# Editing a minibinder against a MarR-family regulator

The target is a MarR-family DNA-binding transcriptional regulator from Actinomycetes, or possibly one domain of it.

Target sequence: MGFSGPKIHCGLPLIGAVVDRLLGSDLAADPAFLLARARAVTSGTANARLAPFQLKVRSLSVLWLAGQGIGPSQRELSEFLGLDPSQVVALVDDLQRRGLVERRPDERDRRSRIIVATPAGRELLQQALTEVRAAGDTSFAALTGHERKTLTELLTKVAFGGRPAAQ

Starting binder: QTRSDQLHWEIFSLPDDFLDYQEDHNAWVGILKAHGNPDDSPIIVDLYKQYRRVRKEYLAELKKLKAQLAEAEAEEAAEAAAQ

Predicted starting complex, target first:
Amino acid sequence: MGFSGPKIHCGLPLIGAVVDRLLGSDLAADPAFLLARARAVTSGTANARLAPFQLKVRSLSVLWLAGQGIGPSQRELSEFLGLDPSQVVALVDDLQRRGLVERRPDERDRRSRIIVATPAGRELLQQALTEVRAAGDTSFAALTGHERKTLTELLTKVAFGGRPAAQ
Amino acid sequence: QTRSDQLHWEIFSLPDDFLDYQEDHNAWVGILKAHGNPDDSPIIVDLYKQYRRVRKEYLAELKKLKAQLAEAEAEEAAEAAAQ
Repeated sequence: MGFSGPKIHCGLPLIGAVVDRLLGSDLAADPAFLLARARAVTSGTANARLAPFQLKVRSLSVLWLAGQGIGPSQRELSEFLGLDPSQVVALVDDLQRRGLVERRPDERDRRSRIIVATPAGRELLQQALTEVRAAGDTSFAALTGHERKTLTELLTKVAFGGRPAAQ
Repeated sequence: QTRSDQLHWEIFSLPDDFLDYQEDHNAWVGILKAHGNPDDSPIIVDLYKQYRRVRKEYLAELKKLKAQLAEAEAEEAAEAAAQ
């Protein structure tokens, strides 16, 4: 019973009884399975807390990057977030319609535009980040503070090939 | 708040939900193949059939929501003009 209309709000759309039959194998210890499962659970929790702002994790990620003063292009957003260009356009269009971001000329490349948060966008971002932190406290409640730090370090290695994420 | 505001949220939200489903589908296909289920196995074939059905339903719902938004915006504009 996969996706069946607009009511899928929180959590993983289950791939039915097929998935249930396989949970008893060595699958439960497979890191790829654990990453997929953990992502689904954490995104669902965050999306539930973001819904009152009419945001989801993906659109929050765009707003968050736009609010850093970095001025990411839509291509950079697509590559960093792992989204098709049309998906990024749709996310930015929605945020722009709401007055939360603007498209500006990219001084580095005349063929592209950068995405910049407006003052209203930065204000909403701050409120949304408070909720994301609360979602994180729920999602990672089984981990100590030290374990959360270790998890971040290990995931950074996996996500970025060992490169430091921050400067 | 308005009907068009709610439809804008639904039109934004639905593709994001489908992307979550698509990512989960792709991950499960990859995991099952790594555990001895080739592309022509019944379990993989069934997952692909499910994906096609869900995608078709998603596209139909998105089209319906966009038509409803156009209708709501026209109604709201007509209401505003009558005041």

Every structure and binding outcome here is a computational prediction, not a measurement.

## The tail of helix 2 and the middle of helix 1

Round 1 makes A78E in the starting binder, our first parent. A78 lies near the end of helix 2 and has no lasting contact with the target. As a result of the edit, predicted affinity is neither gained nor lost. The glutamate finds no partner either, probably because it is too far away, and the parent stays.

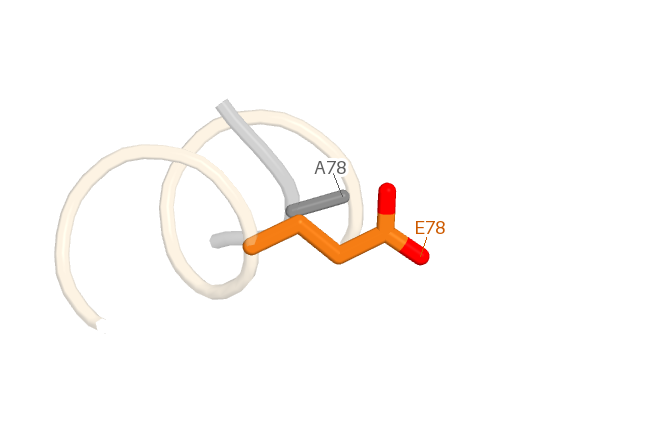
A78E, with the old side chain gray and the new one orange; target residues, blue in other close-ups, are too distant to be drawn. These views use one predicted model apiece and draw its polar contacts as dashes; the text counts only contacts that most of the models share.

Round 2 tries D20S+Y21K on helix 1. Binder D20 forms salt bridges with target R39 and R58, while Y21 only grazes target F3. The direction of predicted binding is steeply downward, and the edits are dropped. The variant has no reliable placement on the target. Serine cannot balance the arginines' charge as aspartate does, and a lysine next door may add repulsion, but the effects cannot be separated.

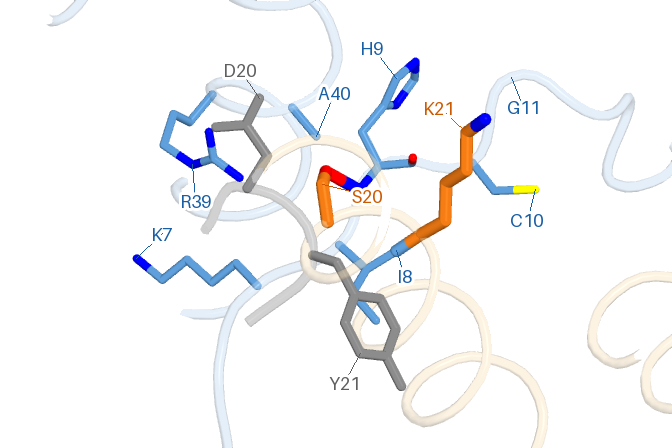
D20S+Y21K, with target residues including I8, H9, R39 and A40.

Round 3 combines S13D+D17M+L19D on the same helix. Binder S13 hydrogen-bonds to target K56, D17 pairs with that lysine and rests on target I8, and L19 lies against target R58 and Q87. The variant is predicted to engage the target far less strongly than the parent, which stands. No dependable pose emerges. Removing a charged partner of K56 could be costly, as could putting a carboxylate where leucine packed, though no single edit can be blamed.

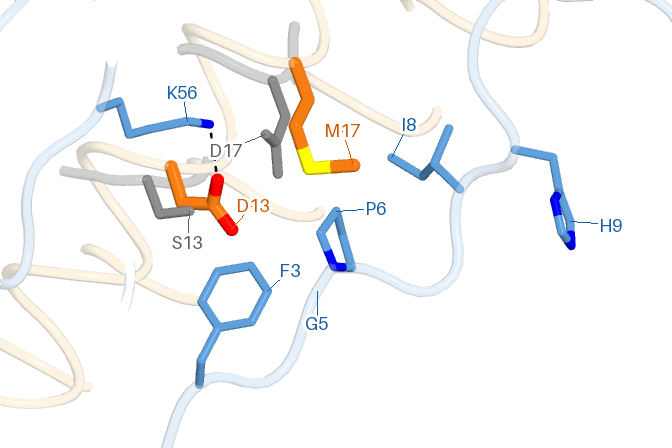
S13D+D17M, with target residues including F3, I8 and K56.

## Around target D94 and R97, and the binder's outer surface

Round 4 makes F12L. This helix 1 phenylalanine sits among target K56, S59, L91 and D94. Grafting F12L onto the parent improves its modelled grip, and the variant becomes the parent. Leucine keeps only the D94 contact, while binder W9 gains packing against target A51. My inference is that a smaller hydrophobic side chain lets the nearby tryptophan seat better, outweighing the contacts given up.

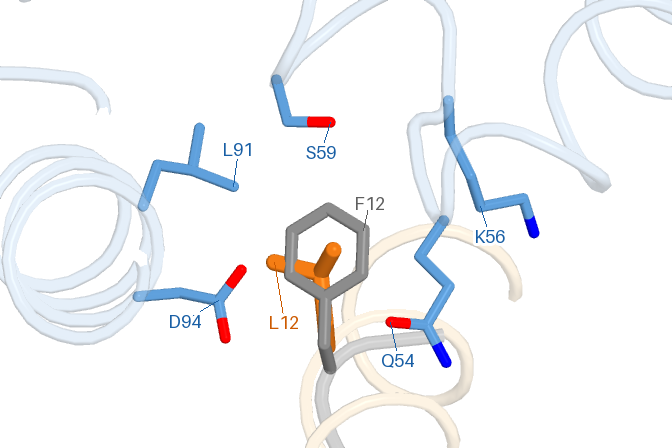
F12L among target Q54, K56, S59, L91 and D94.

Round 5 tries H8Y+D16S, both on helix 1. Binder H8 leans on target R97 and hydrogen-bonds to it. Binder D16 packs and forms salt bridges with target K56 and R58, and has a backbone hydrogen bond with R58. With these edits in place, the target is engaged far worse in the prediction, so neither is kept. There is no trustworthy complex to inspect. Losing an acid between basic residues is a plausible cause, but the larger ring at position 8 could suffice.

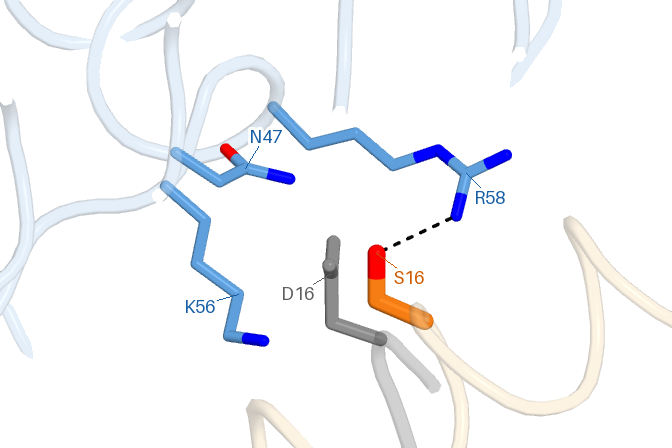
D16S beside target N47, K56 and R58.

Round 6 makes Y48R, at a helix 2 tyrosine with no regular target partner. For this variant, computed affinity stays about level, and the parent is retained. Arginine also stays clear of the target, which probably explains why such different chemistry matters so little.

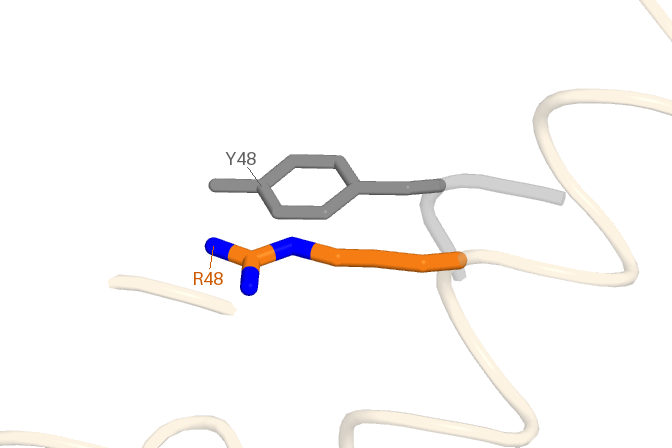
Y48R, with no target residue near enough to draw.

Round 7 brings D5E+E23I+K33Q to helix 1. Binder D5 brushes target Q54 and R97, E23 forms salt bridges with target R39 and R58, and K33 makes no persistent contact. As a result, a great deal of predicted affinity is lost, and the set is discarded. The bound arrangement is too uncertain for contacts to explain the loss, which could come from any edit or from their combination.

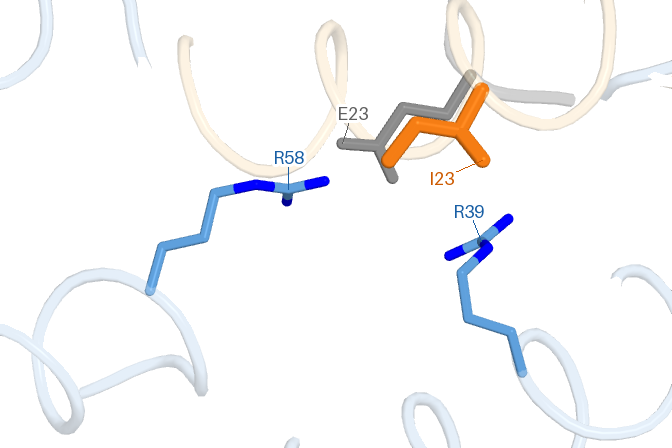
E23I near target R39 and R58, with the variant laid onto the parent's pose.

Round 8 takes H8Y alone, replacing the histidine that packs and hydrogen-bonds with target R97. Predicted binding heads sharply downward, and H8 stays. No clear pose results, but I suspect tyrosine is too bulky to sit beside R97 without disturbing its neighbours. Because H8Y is this damaging alone, round 5 tells us little about D16S.

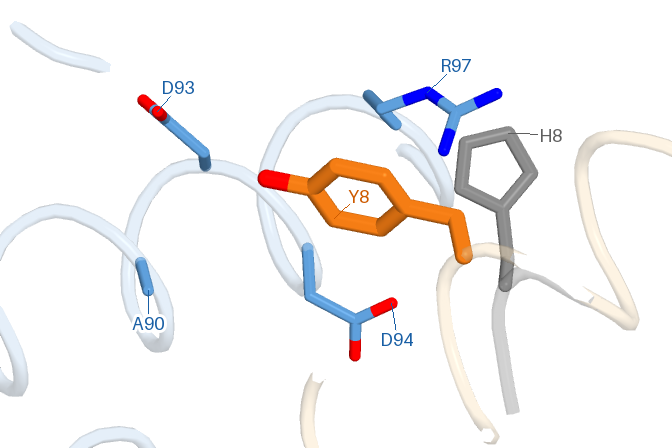
H8Y beside target A90, D93, D94 and R97.

Round 9 tries D5E+P15T+E75A. Binder D5 lightly touches target Q54 and R97, while P15 in helix 1 and E75 in helix 2 have no stable partners on the target. This variant is predicted to engage the target more strongly than the parent, and replaces it. The edited positions touch no more than before, but the pose shifts and binder L12 gains packing with target K56. Direct contacts at the edits do not explain the gain. Replacing proline, which lacks a backbone NH, may relax helix 1, though that edit is not isolated.

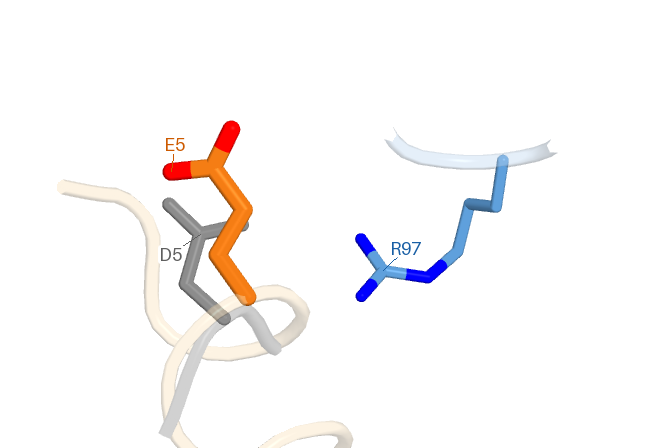
D5E near target R97.

## Opposite target R39 and R58

Round 10 makes E23S+D24Q+E57V. Binder E23 pairs with target R39 and R58, D24 pairs with R39, and E57 on helix 2 skims target G5. Grafting these onto the parent leaves its predicted grip essentially unchanged, so they are not adopted. In a shifted pose, S23 just reaches R39, Q24 grazes target A40, and V57 holds no contact. The lost salt bridges seem dispensable, perhaps because binder D20 already serves those arginines.

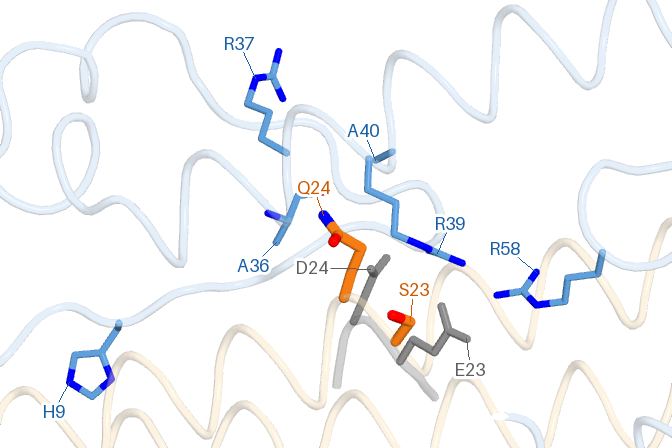
E23S+D24Q, with target residues including A36, R39, A40 and R58.

Round 11 tries D20H+E23Y+E57R. Binder D20 and E23 each form salt bridges with target R39 and R58, and E57 brushes target G5. With these edits in place, modelled engagement is worse than the parent's, and they are set aside. H20 hydrogen-bonds to both arginines and rests on R58, while Y23 lies against R58 and hydrogen-bonds to the backbone of target G82. As the pose moves, binder H35 meets target L27 and binder Q50 meets target P13, but binder L19 leaves R58. Together with round 2, this suggests that neutral contacts substitute poorly for the charge of D20, although neither round changes it alone.

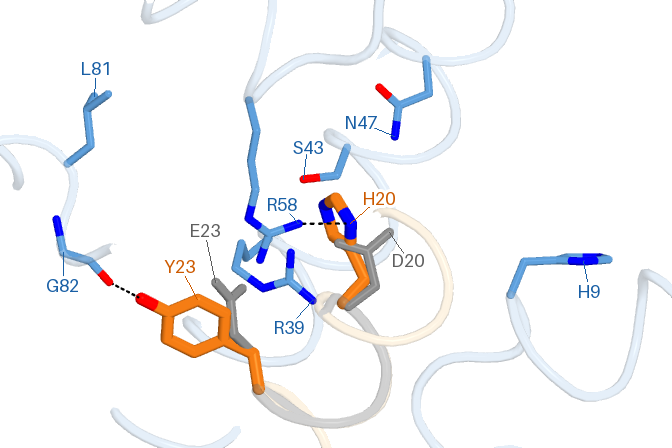
D20H+E23Y, with target residues including R39, R58 and G82.

Round 12 makes E23D, shortening the acid that pairs with target R39 and R58. For this variant, expected affinity stays roughly level, and the parent carries on. D23 keeps the salt bridge to R58 but not to R39, another hint that charge pairing from this position adds little.

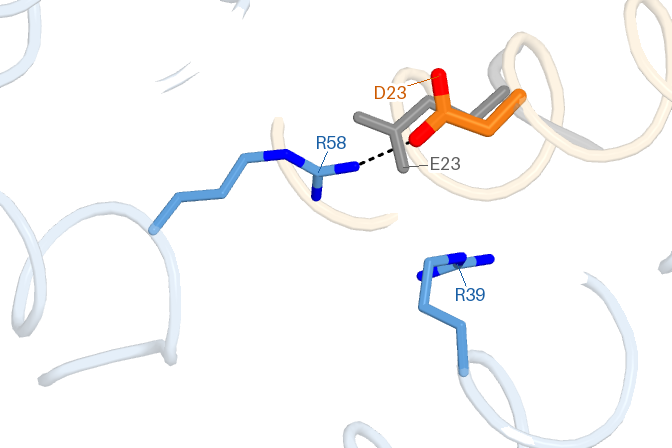
E23D opposite target R39 and R58.

## Along the length of helix 1

Round 13 combines L12F+E23V+G30S. Binder L12 touches target K56 and D94, E23 pairs with target R39 and R58, and G30 has no consistent partner. As a result, predicted affinity shows no real gain or loss, and the parent remains. F12 recovers target S59 and L91, V23 only skims the arginines, and S30 stays free. The pose shifts, bringing binder H35 onto target L27 while breaking the hydrogen bond from binder H8 to target R97 and the salt bridge from binder D16 to target K56. Given round 4, a cost from phenylalanine may be cancelling a benefit from the other edits.

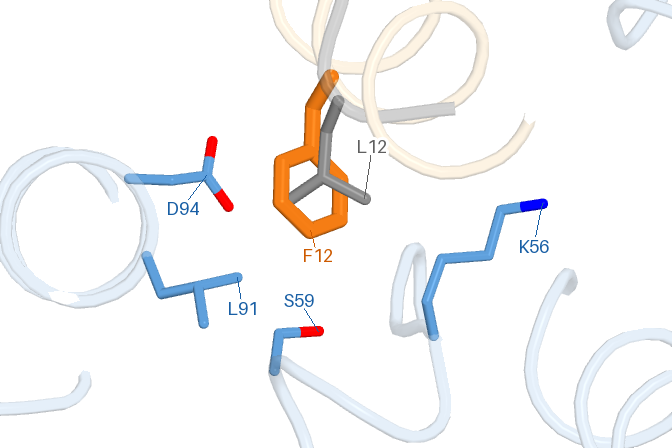
L12F among target K56, S59, L91 and D94.

Round 14 tries H8Y+W28L+L62N. Binder H8 packs and hydrogen-bonds with target R97, W28 covers target L27 and F33, and L62 on helix 2 lies outside the interface. The direction of computed binding is far downward, and nothing is carried forward. Y8 lies against target D93, D94 and R97, while L28 hardly reaches F33.

In the altered pose, binder W9 loses target A51, L12 trades target K56 for L91, and D16 loses its salt bridge to K56. Binder S13 gains a backbone hydrogen bond with K56, and D16 gains packing with target R58. H8Y could account for the fall, as in round 8, though thinner hydrophobic cover at position 28 may contribute.

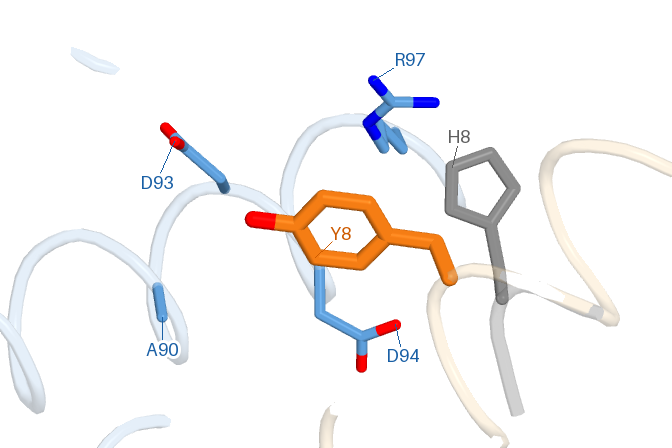
H8Y with target A90, D93, D94 and R97.

Round 15 makes E23I+G30S. Binder E23 forms salt bridges with target R39 and R58, and G30 has no lasting target contact. The variant is predicted to engage the target more strongly than the parent, and takes its place. I23 only brushes the arginines, and S30 finds no partner. As in round 13, the pose shifts, binder H35 gains target L27, and both the H8 hydrogen bond to target R97 and the D16 salt bridge to target K56 disappear.

The benefit looks indirect. Replacing glycine may steady the helix, or releasing the arginines may let it reseat, but neither edit is tested alone. With D5E and E23I both now accepted, suspicion for round 7 turns to K33Q or to the different sequence context.

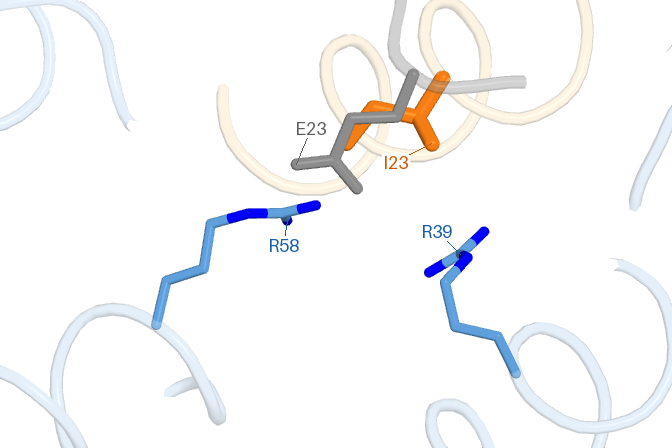
E23I opposite target R39 and R58.

Round 16 tries W9R+Q50N. Binder W9 nestles against target A51, Q54, L55 and K56, while Q50 on helix 2 grazes target P13. For this variant, predicted affinity falls far below the parent's, and the edits are rejected. No convincing pose is found. W9R is the likelier cause, since it swaps a broad aromatic surface for a positive charge beside K56, but Q50N cannot be excluded.

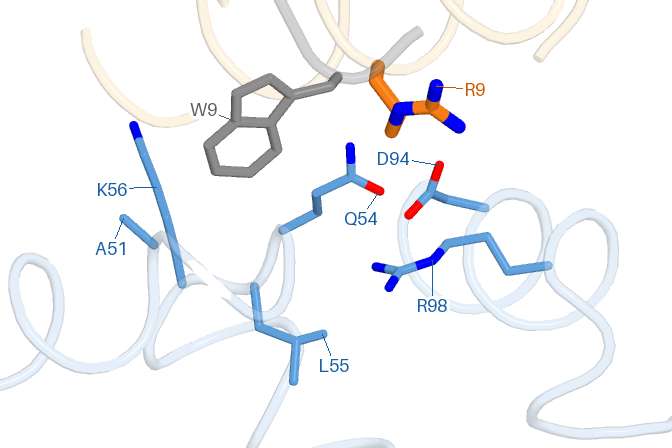
W9R, with target residues including A51, Q54, L55 and K56.

## The whole interface

The best design comes from round 15 and carries D5E+F12L+P15T+E23I+G30S+E75A. It is predicted to bind far better than the start, with a confidently modelled interface.

Final binder: QTRSEQLHWEILSLTDDFLDYQIDHNAWVSILKAHGNPDDSPIIVDLYKQYRRVRKEYLAELKKLKAQLAEAEAAEAAEAAAQ

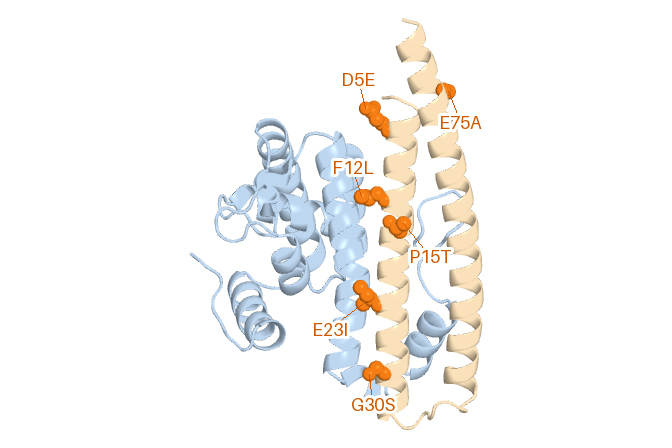
The final complex, with the target pale blue, the binder pale orange and the side chains that differ from the start as orange spheres.

The predictions favor a helix with an acidic middle and packing residues on either side. Binder D16, D17, D20 and D24 meet the basic patch of target R39, K56 and R58, with binder L19 alongside. The case for keeping an acid looks strongest at position 20, while D24 appears replaceable.

On one side, the models prefer histidine at position 8 against target R97, tryptophan at 9 against target A51 and Q54 to K56, and leucine over phenylalanine at 12. On the other, binder W28, I31 and H35 cover the region of target L27 and F33, with H35 hydrogen-bonding to target D30. Hydrophobic binder residues L14, F18, V54 and Y58 surround target F3, although no round tests them.

Position 23 needs no charge, and the favored helix has lost its proline at 15 and glycine at 30, each in company with other edits. The predictions argue most directly against tyrosine at 8. From combined edits, they also discourage arginine at 9, a smaller side chain at 28, a charge at 19, and removing the acids at 17 and 20.